The binder was modelled on a surface of the recombinase-like zinc beta ribbon protein from Eubacteriales where a loop near the amino terminus, a short stretch of helix and neighbouring strands and turns came together. This surface offered nonpolar side chains bordered by charged ones, and the binder, a miniprotein of 75 residues, covered it with two helices.

The target sequence was: MNMEGFHSGAPNLCRVCVDAWAGGEVTGRLYHCYSRQPEPICRTSDVLDSIDRLCDRLNYPARTQQPRHFGPAKPKPQTTQKKVEPQMTRQELAEQKGKMATFVVHVMYRQHSTWQGSVTWAETGEKANFRSALELIKLMDSAVDATLEDESPPQDETNLAQPTNPVREETDYET

The starting binder sequence was: SRLLRLKREARRLKRIANRLDREVDAAEAANDPKAHRLTVQFFDYTTLHKVVKNKVRRLRRRLGLGDDDSDLEAN

Computed backbone of the complex, before any changes:
């Protein structure tokens, strides 16, 4: 089966539910459509490992390079099963929340042994692109830091999220 | 009318998300490659809906209203 299966939904979207982040350690759960059980998160590497395993299981997005390693070669080719069936509905996935923060992570490319994609901070609707797994972690860390500082409400809370796109009159000016 | 405008916006965003959910189901059933983009849009709109609902909740608190609507609209 070729890569046309990646158009049959958004198979590798993950919802990272953060309950606590202290001392560089994160706790929470990671959800995706292909398991009823969330994956426990006890440290930042668990987030990355869980996402990477899901992408390998789905063979999406494809890697452009084999992972390098020390030690003897591991002759376990990735002969993954093709048909992976969803076990959680989109609505059920959309309801999952962390106590501190919730992130929707979409790894779109795994090029040159790195990741590229987008992450949405669900509580604010703010979306950012990342060009590496480290950048993803730093983005999530910054959102948690902002949440901890948000114990006093901002002085202006009338800034609305607009569903209609702004008019395209604003080009790249910074005058 | 700011509170009323926000409430209308939340309802509109919810309707869009519900429509997208149905469109994803149809696209998946047809093996249509647009299912991927529709799914991303679905999650985007559910996120926007929740953000606007939270703005309604915060505005209601600032105005001294309860957890539900009161007549603070100035039409």
């Amino acid at each position: 089966m070729n890569m046309e299966g990646f158009h049959s939904g958004a198979p590798n979207l993950c919802r990272v539910c953060v309950d606590a982040w202290a001392g560089g350690e994160v706790t929470g759960r990671l959800y995706h459509c292909y398991s009823r059980q969330p994956e426990p998160i006890c440290r930042t590497s668990d987030v990355l490992d869980s996402i990477d395993r899901l992408c390998d299981r789905l063979n999406y997005p494809a890697r452009t390079q084999q992972p390098r390693h020390f030690g003897p070669a591991k002759p376990k080719p990735q002969t993954t099963q093709k048909k992976v069936e969803p076990q959680m509905t989109r609505q059920e996935l959309a309801e999952q929340k962390g106590k501190m923060a919730t992130f929707v992570v979409h790894v779109m490319y795994r090029q040159h042994s790195t990741w590229q994609g987008s992450v949405t901070w669900a509580e604010t609707g703010e979306k950012a692109n990342f060009r590496s797994a480290l950048e993803l972690i730093k983005l999530m860390d910054s959102a948690v830091d902002a949440t901890l500082e948000d114990e006093s409400p901002p002085q202006d809370e009338t800034n609305l999220a607009q569903p209609t796109n702004p008019v395209r009159e604003e080009t790249d000016y910074e005058t | 009318s700011r509170l009323l405008r926000l409430k209308r916006e939340a309802r509109r965003l919810k309707r869009i998300a519900n429509r997208l959910d149905r469109e994803v189901d149809a696209a998946e059933a047809a093996n249509d490659p647009k299912a991927h983009r529709l799914t991303v849009q679905f999650f985007d709109y559910t996120t926007l809906h929740k953000v606007v609902k939270n703005k309604v909740r915060r505005l209601r608190r600032r105005l001294g209203l309860g957890d539900d609507d009161s007549d603070l609209e100035a039409n």

On the binder's first helix, D21, D25 and E28 formed salt bridges with target R90, and V24 lay against the same arginine. On its second helix, F42 met target R90 and Q91, while F43 nestled among target L13, R90, L93 and A94. All structures and outcomes were computed, by comparing predicted complexes, and none was measured. Each step introduced replacements into the template, the best design up to that point, and was judged against it.

With R2K and D44E in place, the binder was predicted to underperform the template by a wide margin. Binder R2 had made no steady contact, whereas D44 had formed a salt bridge with target K127. The variant could not be placed reliably on the target. Glutamate keeps the charge but adds a methylene group, so the bridge may have depended on reach, although the two replacements were not separated.

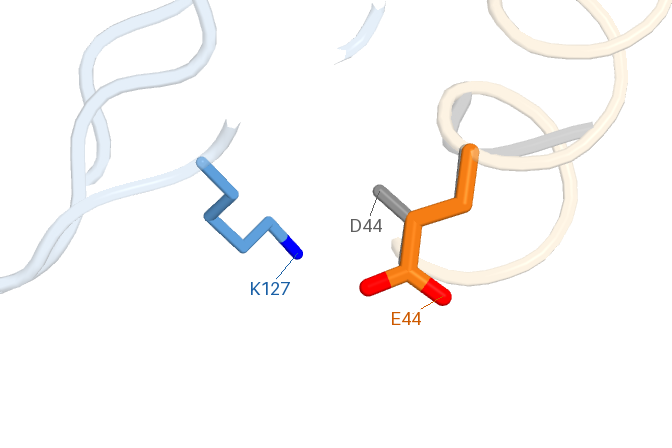
D44E is shown near target K127, with the variant overlaid on the template's pose, the old side chain in gray, the new one in orange and the target in blue. Only one of the repeated predictions is pictured each time, with dashes for its possible hydrogen bonds; the text goes by what most predictions agree on, which may be fewer bonds.

After P33S and H36W, predicted binding deteriorated sharply. Binder P33 lay in the loop between the helices without a lasting contact, while H36 had rested against target P11 and Y60. No dependable binding mode emerged. The broad indole may have fitted poorly against these target loops, or losing proline may have loosened the binder's turn.

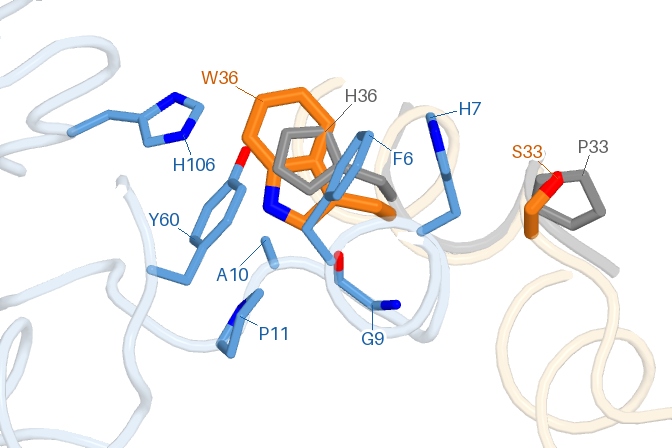
H36W and P33S are overlaid on the template's pose near target H7, P11, Y60 and H106.

Under V24T and T46S, modelled binding was improved. Binder T24 leaned on target R90 as valine had, and S46, like the threonine before it, only grazed target A94. The binder shifted, but these unchanged contacts did not explain the gain. Both replacements entered the template.

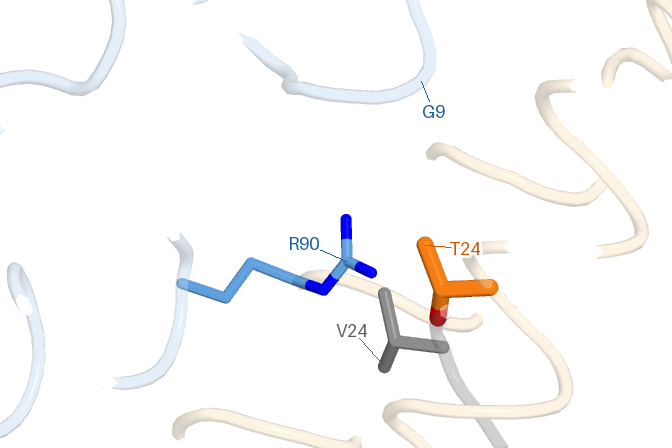
V24T is shown beside target G9 and R90.

Carrying L6W and V40N, the binder was expected to fall far short of the new template. Its position 6 made no steady contact before or after. Binder V40 had brushed target L13, H106 and K127, and asparagine still brushed L13 and H106, but the pose moved and binder K50 lost a salt bridge with target E95. A polar amide was plausibly a poor neighbour for the target's leucine.

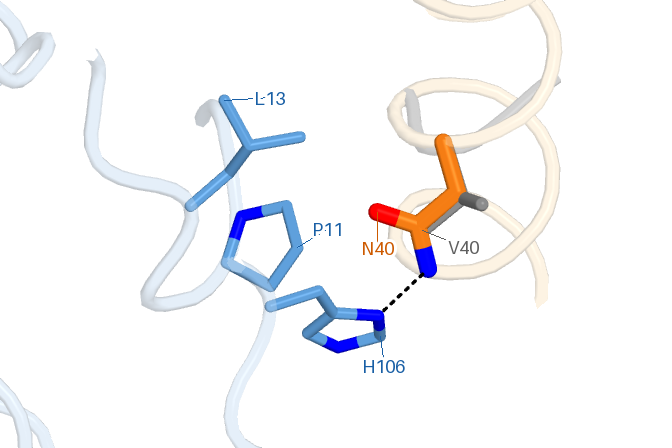
V40N is shown near target P11, L13 and H106, with the template overlaid on the variant's pose.

Following H36F alone, computed binding deteriorated greatly. Binder H36 had lain against target Y60, and with phenylalanine no convincing complex was found. Together with the tryptophan result, this suggested that a larger, more hydrophobic ring did not suit the position.

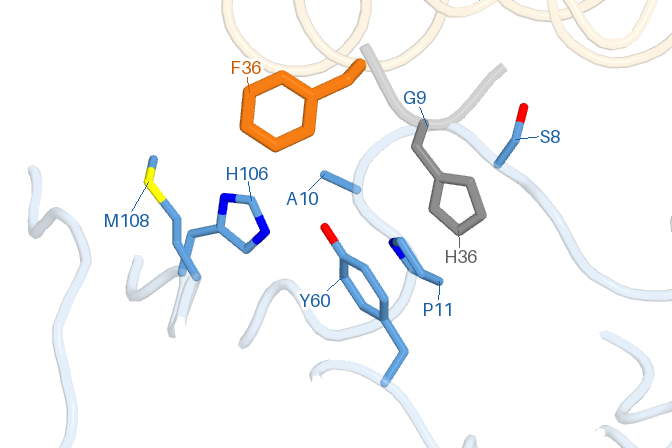
H36F is shown among target residues including P11, Y60, H106 and M108.

Under D25K and F43W, predicted binding was severely impaired. Binder D25 had paired with target R90, and F43 had occupied the patch around target L13 and L93. The variant's placement was uncertain. Lysine could have repelled the arginine, and tryptophan could have overfilled the patch; either might have sufficed.

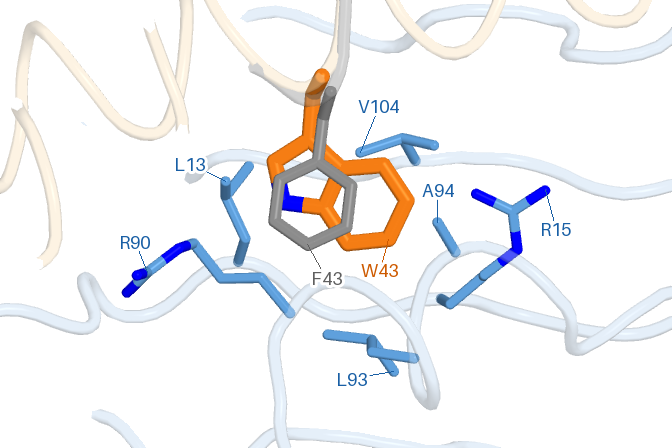
F43W is overlaid on the template's pose near target L13, R90, L93 and A94.

With H36R and V40L in place, the binder was predicted to outbind the template. Binder R36 kept the contact with target Y60 and added a hydrogen bond to it, lay against target G9, and made a backbone-to-backbone hydrogen bond with target S8. Binder L40 settled against target L13 and H106, which valine had scarcely reached, and in the shifted pose binder A35 met target S8. A flexible hydrogen-bond donor and a longer aliphatic side chain both seemed suited to their surroundings, though neither could be credited alone. Both were carried forward.

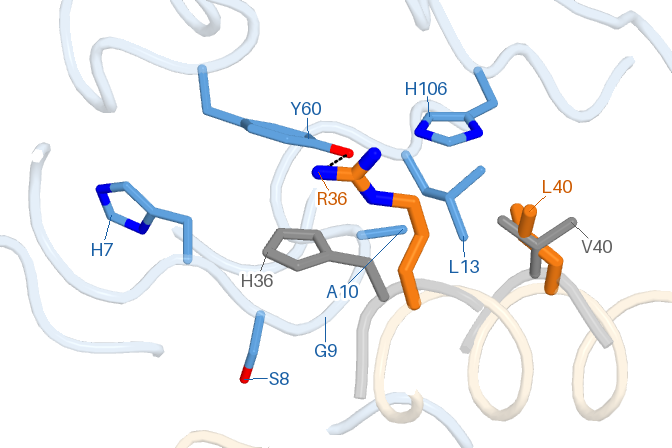
H36R and V40L are shown with target S8, G9, L13, Y60 and H106.

After T39A, modelled binding improved. Binder T39 had rested on target A10, whereas alanine sat against target G9. As the pose adjusted, binder D21 gained a hydrogen bond to target Q91, and binder T24 and E28 reached target G9 and S8, respectively. In exchange, binder A35 left target S8 and binder R36 left target G9. The smaller side chain probably let the target's loop settle nearer the first helix, and it was retained.

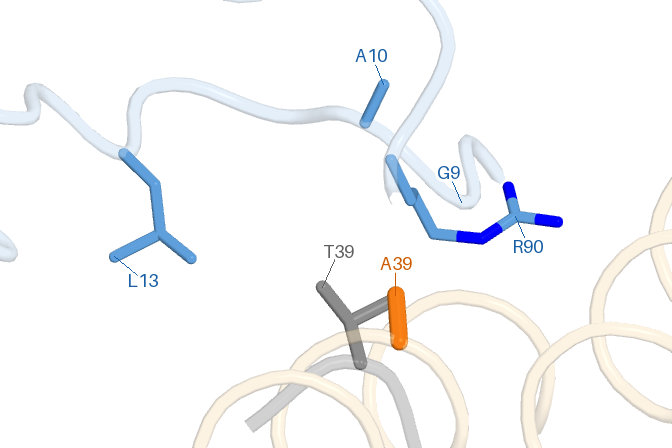
T39A is shown with target G9, A10, L13 and R90.

Under N31D and T47E, computed binding was heavily impaired. Binder N31, in the loop, had only skimmed target H7, while T47 had lain against target A122. No reliable pose remained to inspect, but a long, charged glutamate may have been hard to accommodate against that small nonpolar residue.

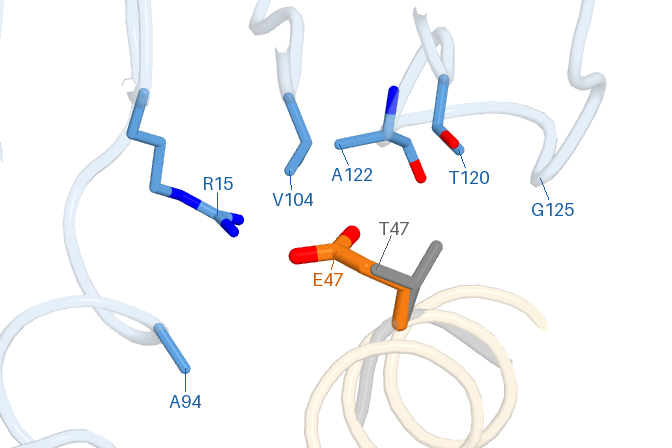
T47E is overlaid on the template's pose near target V104, T120 and A122.

With K14A and F42Y, the binder was expected to perform far below the template. Binder K14 had hardly reached target Q91, whereas F42 had fitted against target R90, Q91 and A94. The variant found no well-defined position, possibly because the added hydroxyl lacked room or a partner against the target's helix.

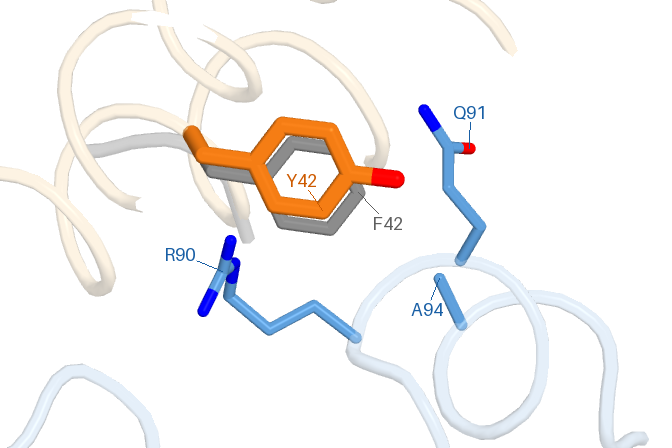
F42Y is overlaid on the template's pose beside target R90, Q91 and A94.

After D21A and S46E, predicted binding deteriorated steeply. Binder D21 had held target R90 through a salt bridge and a backbone hydrogen bond, and had also hydrogen-bonded to target Q91. Alanine removed that carboxylate, while glutamate added bulk and charge where binder S46 had grazed target A94. Either could have accounted for the absence of a credible complex.

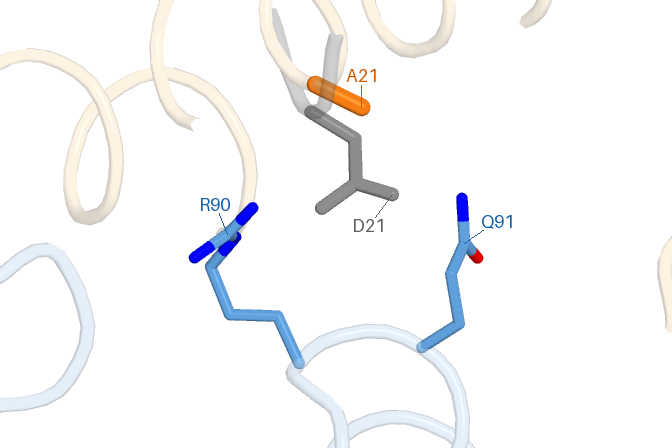
D21A is overlaid on the template's pose beside target R90 and Q91.

Under F42L and F43L, modelled binding was greatly weakened. Together the binder's phenylalanines had covered target L13, R90, Q91, L93 and A94, and the leucine variant could not be positioned with confidence. Hydrophobicity alone seemed insufficient, and at least one site probably needed the breadth of a ring.

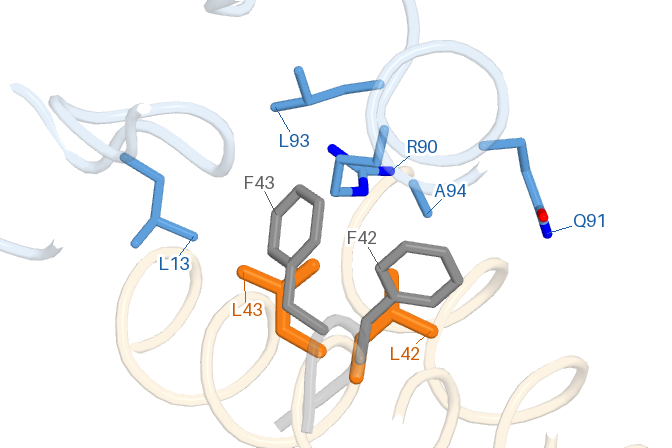
F42L and F43L are overlaid on the template's pose with target L13, R90, Q91, L93 and A94.

With N18Y and K50R in place, the binder was predicted roughly to match the template. Binder N18 had hydrogen-bonded to target Q91, but tyrosine found no steady partner, and binder D21 also lost its hold on that glutamine. Binder K50 had bridged to target E95; arginine instead paired with target E123 and lay against target K97, close to the like charge of target R15. Gains and losses may have cancelled, and the template was left unchanged.

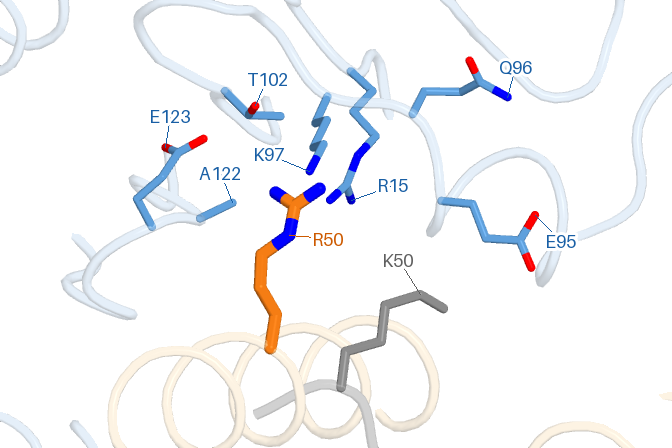
K50R is shown with target R15, E95, K97 and E123.

Following K14N and D44Q, computed binding deteriorated sharply. Binder K14 had been marginal to target Q91, while D44 had paired with target K127, and no trustworthy pose was obtained. Glutamine is neutral and, like the glutamate tried earlier, longer than aspartate. Both results were consistent with a need for a short acid, although neither isolated it.

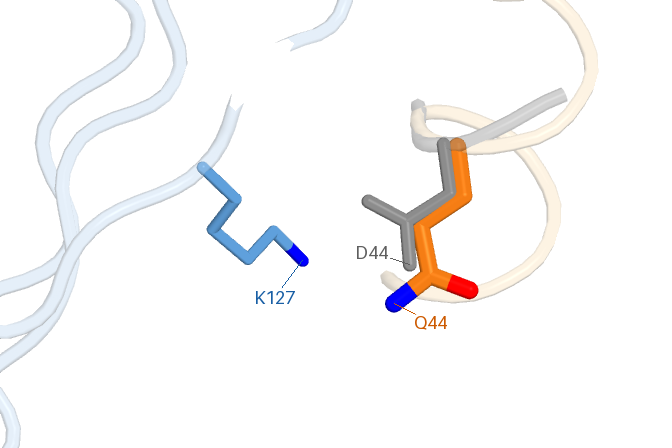
D44Q is overlaid on the template's pose near target K127.

Under F42Y and V51H, predicted binding was strongly impaired. Binder F42 had lain along the target's helix and V51 against target T124, but the variant's contacts could not be established. A second large loss involving tyrosine strengthened the suspicion against its hydroxyl, though the bulkier, more polar histidine could also have contributed.

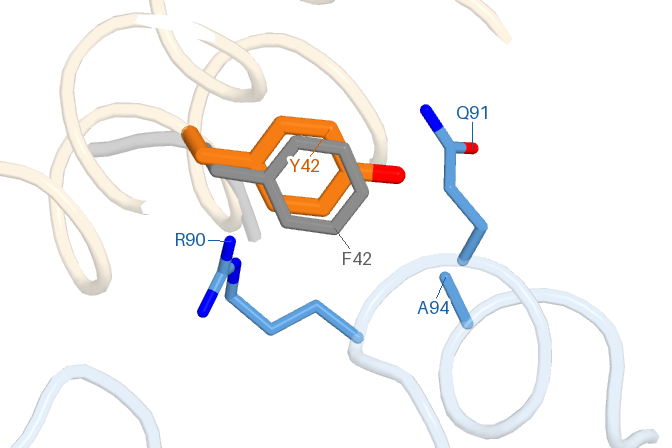
F42Y is shown near target R90, Q91 and A94, with this variant overlaid on the template's pose.

The best design carried V24T, H36R, T39A, V40L and T46S. Its interface was modelled with confidence, and it was predicted to bind far better than the starting binder.

Its sequence was: SRLLRLKREARRLKRIANRLDRETDAAEAANDPKARRLALQFFDYSTLHKVVKNKVRRLRRRLGLGDDDSDLEAN

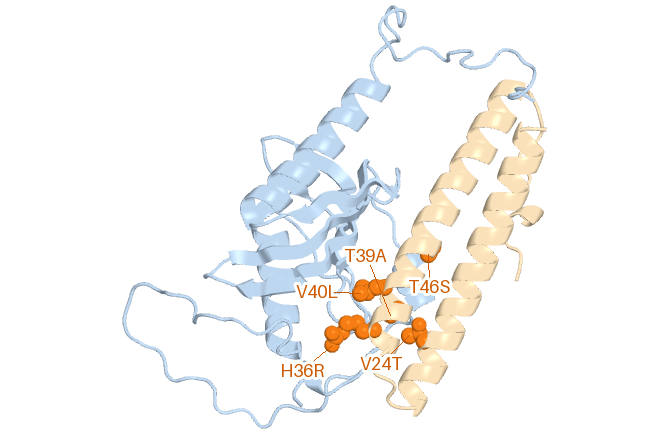
The final complex is shown with the target in pale blue, the binder in pale orange and the side chains that differ from the start as orange spheres.

Overall, the predictions favored a binder with phenylalanines at 42 and 43 against the target's helix and L13, and aspartates at 21 and 25 around target R90. Further along, they favored a short acid at binder position 44 for target K127, and compact side chains at 47 and 51 against target A122 and T124. Near the target's amino-terminal loop, the preferred binder had a small alanine at 39, the only gain traced to a single replacement, with arginine at 36 for target Y60 and leucine at 40 for target L13 and H106. Binder T24 and S46 were favored as a pair, while positions 18 and 50 tolerated joint change. The predictions argued against phenylalanine at binder position 36 and, less certainly because the replacements came in pairs, against tryptophan there, a polar amide at 40, resizing the central phenylalanines, removing the acids facing target R90, or placing longer polar side chains at 44, 46 and 47.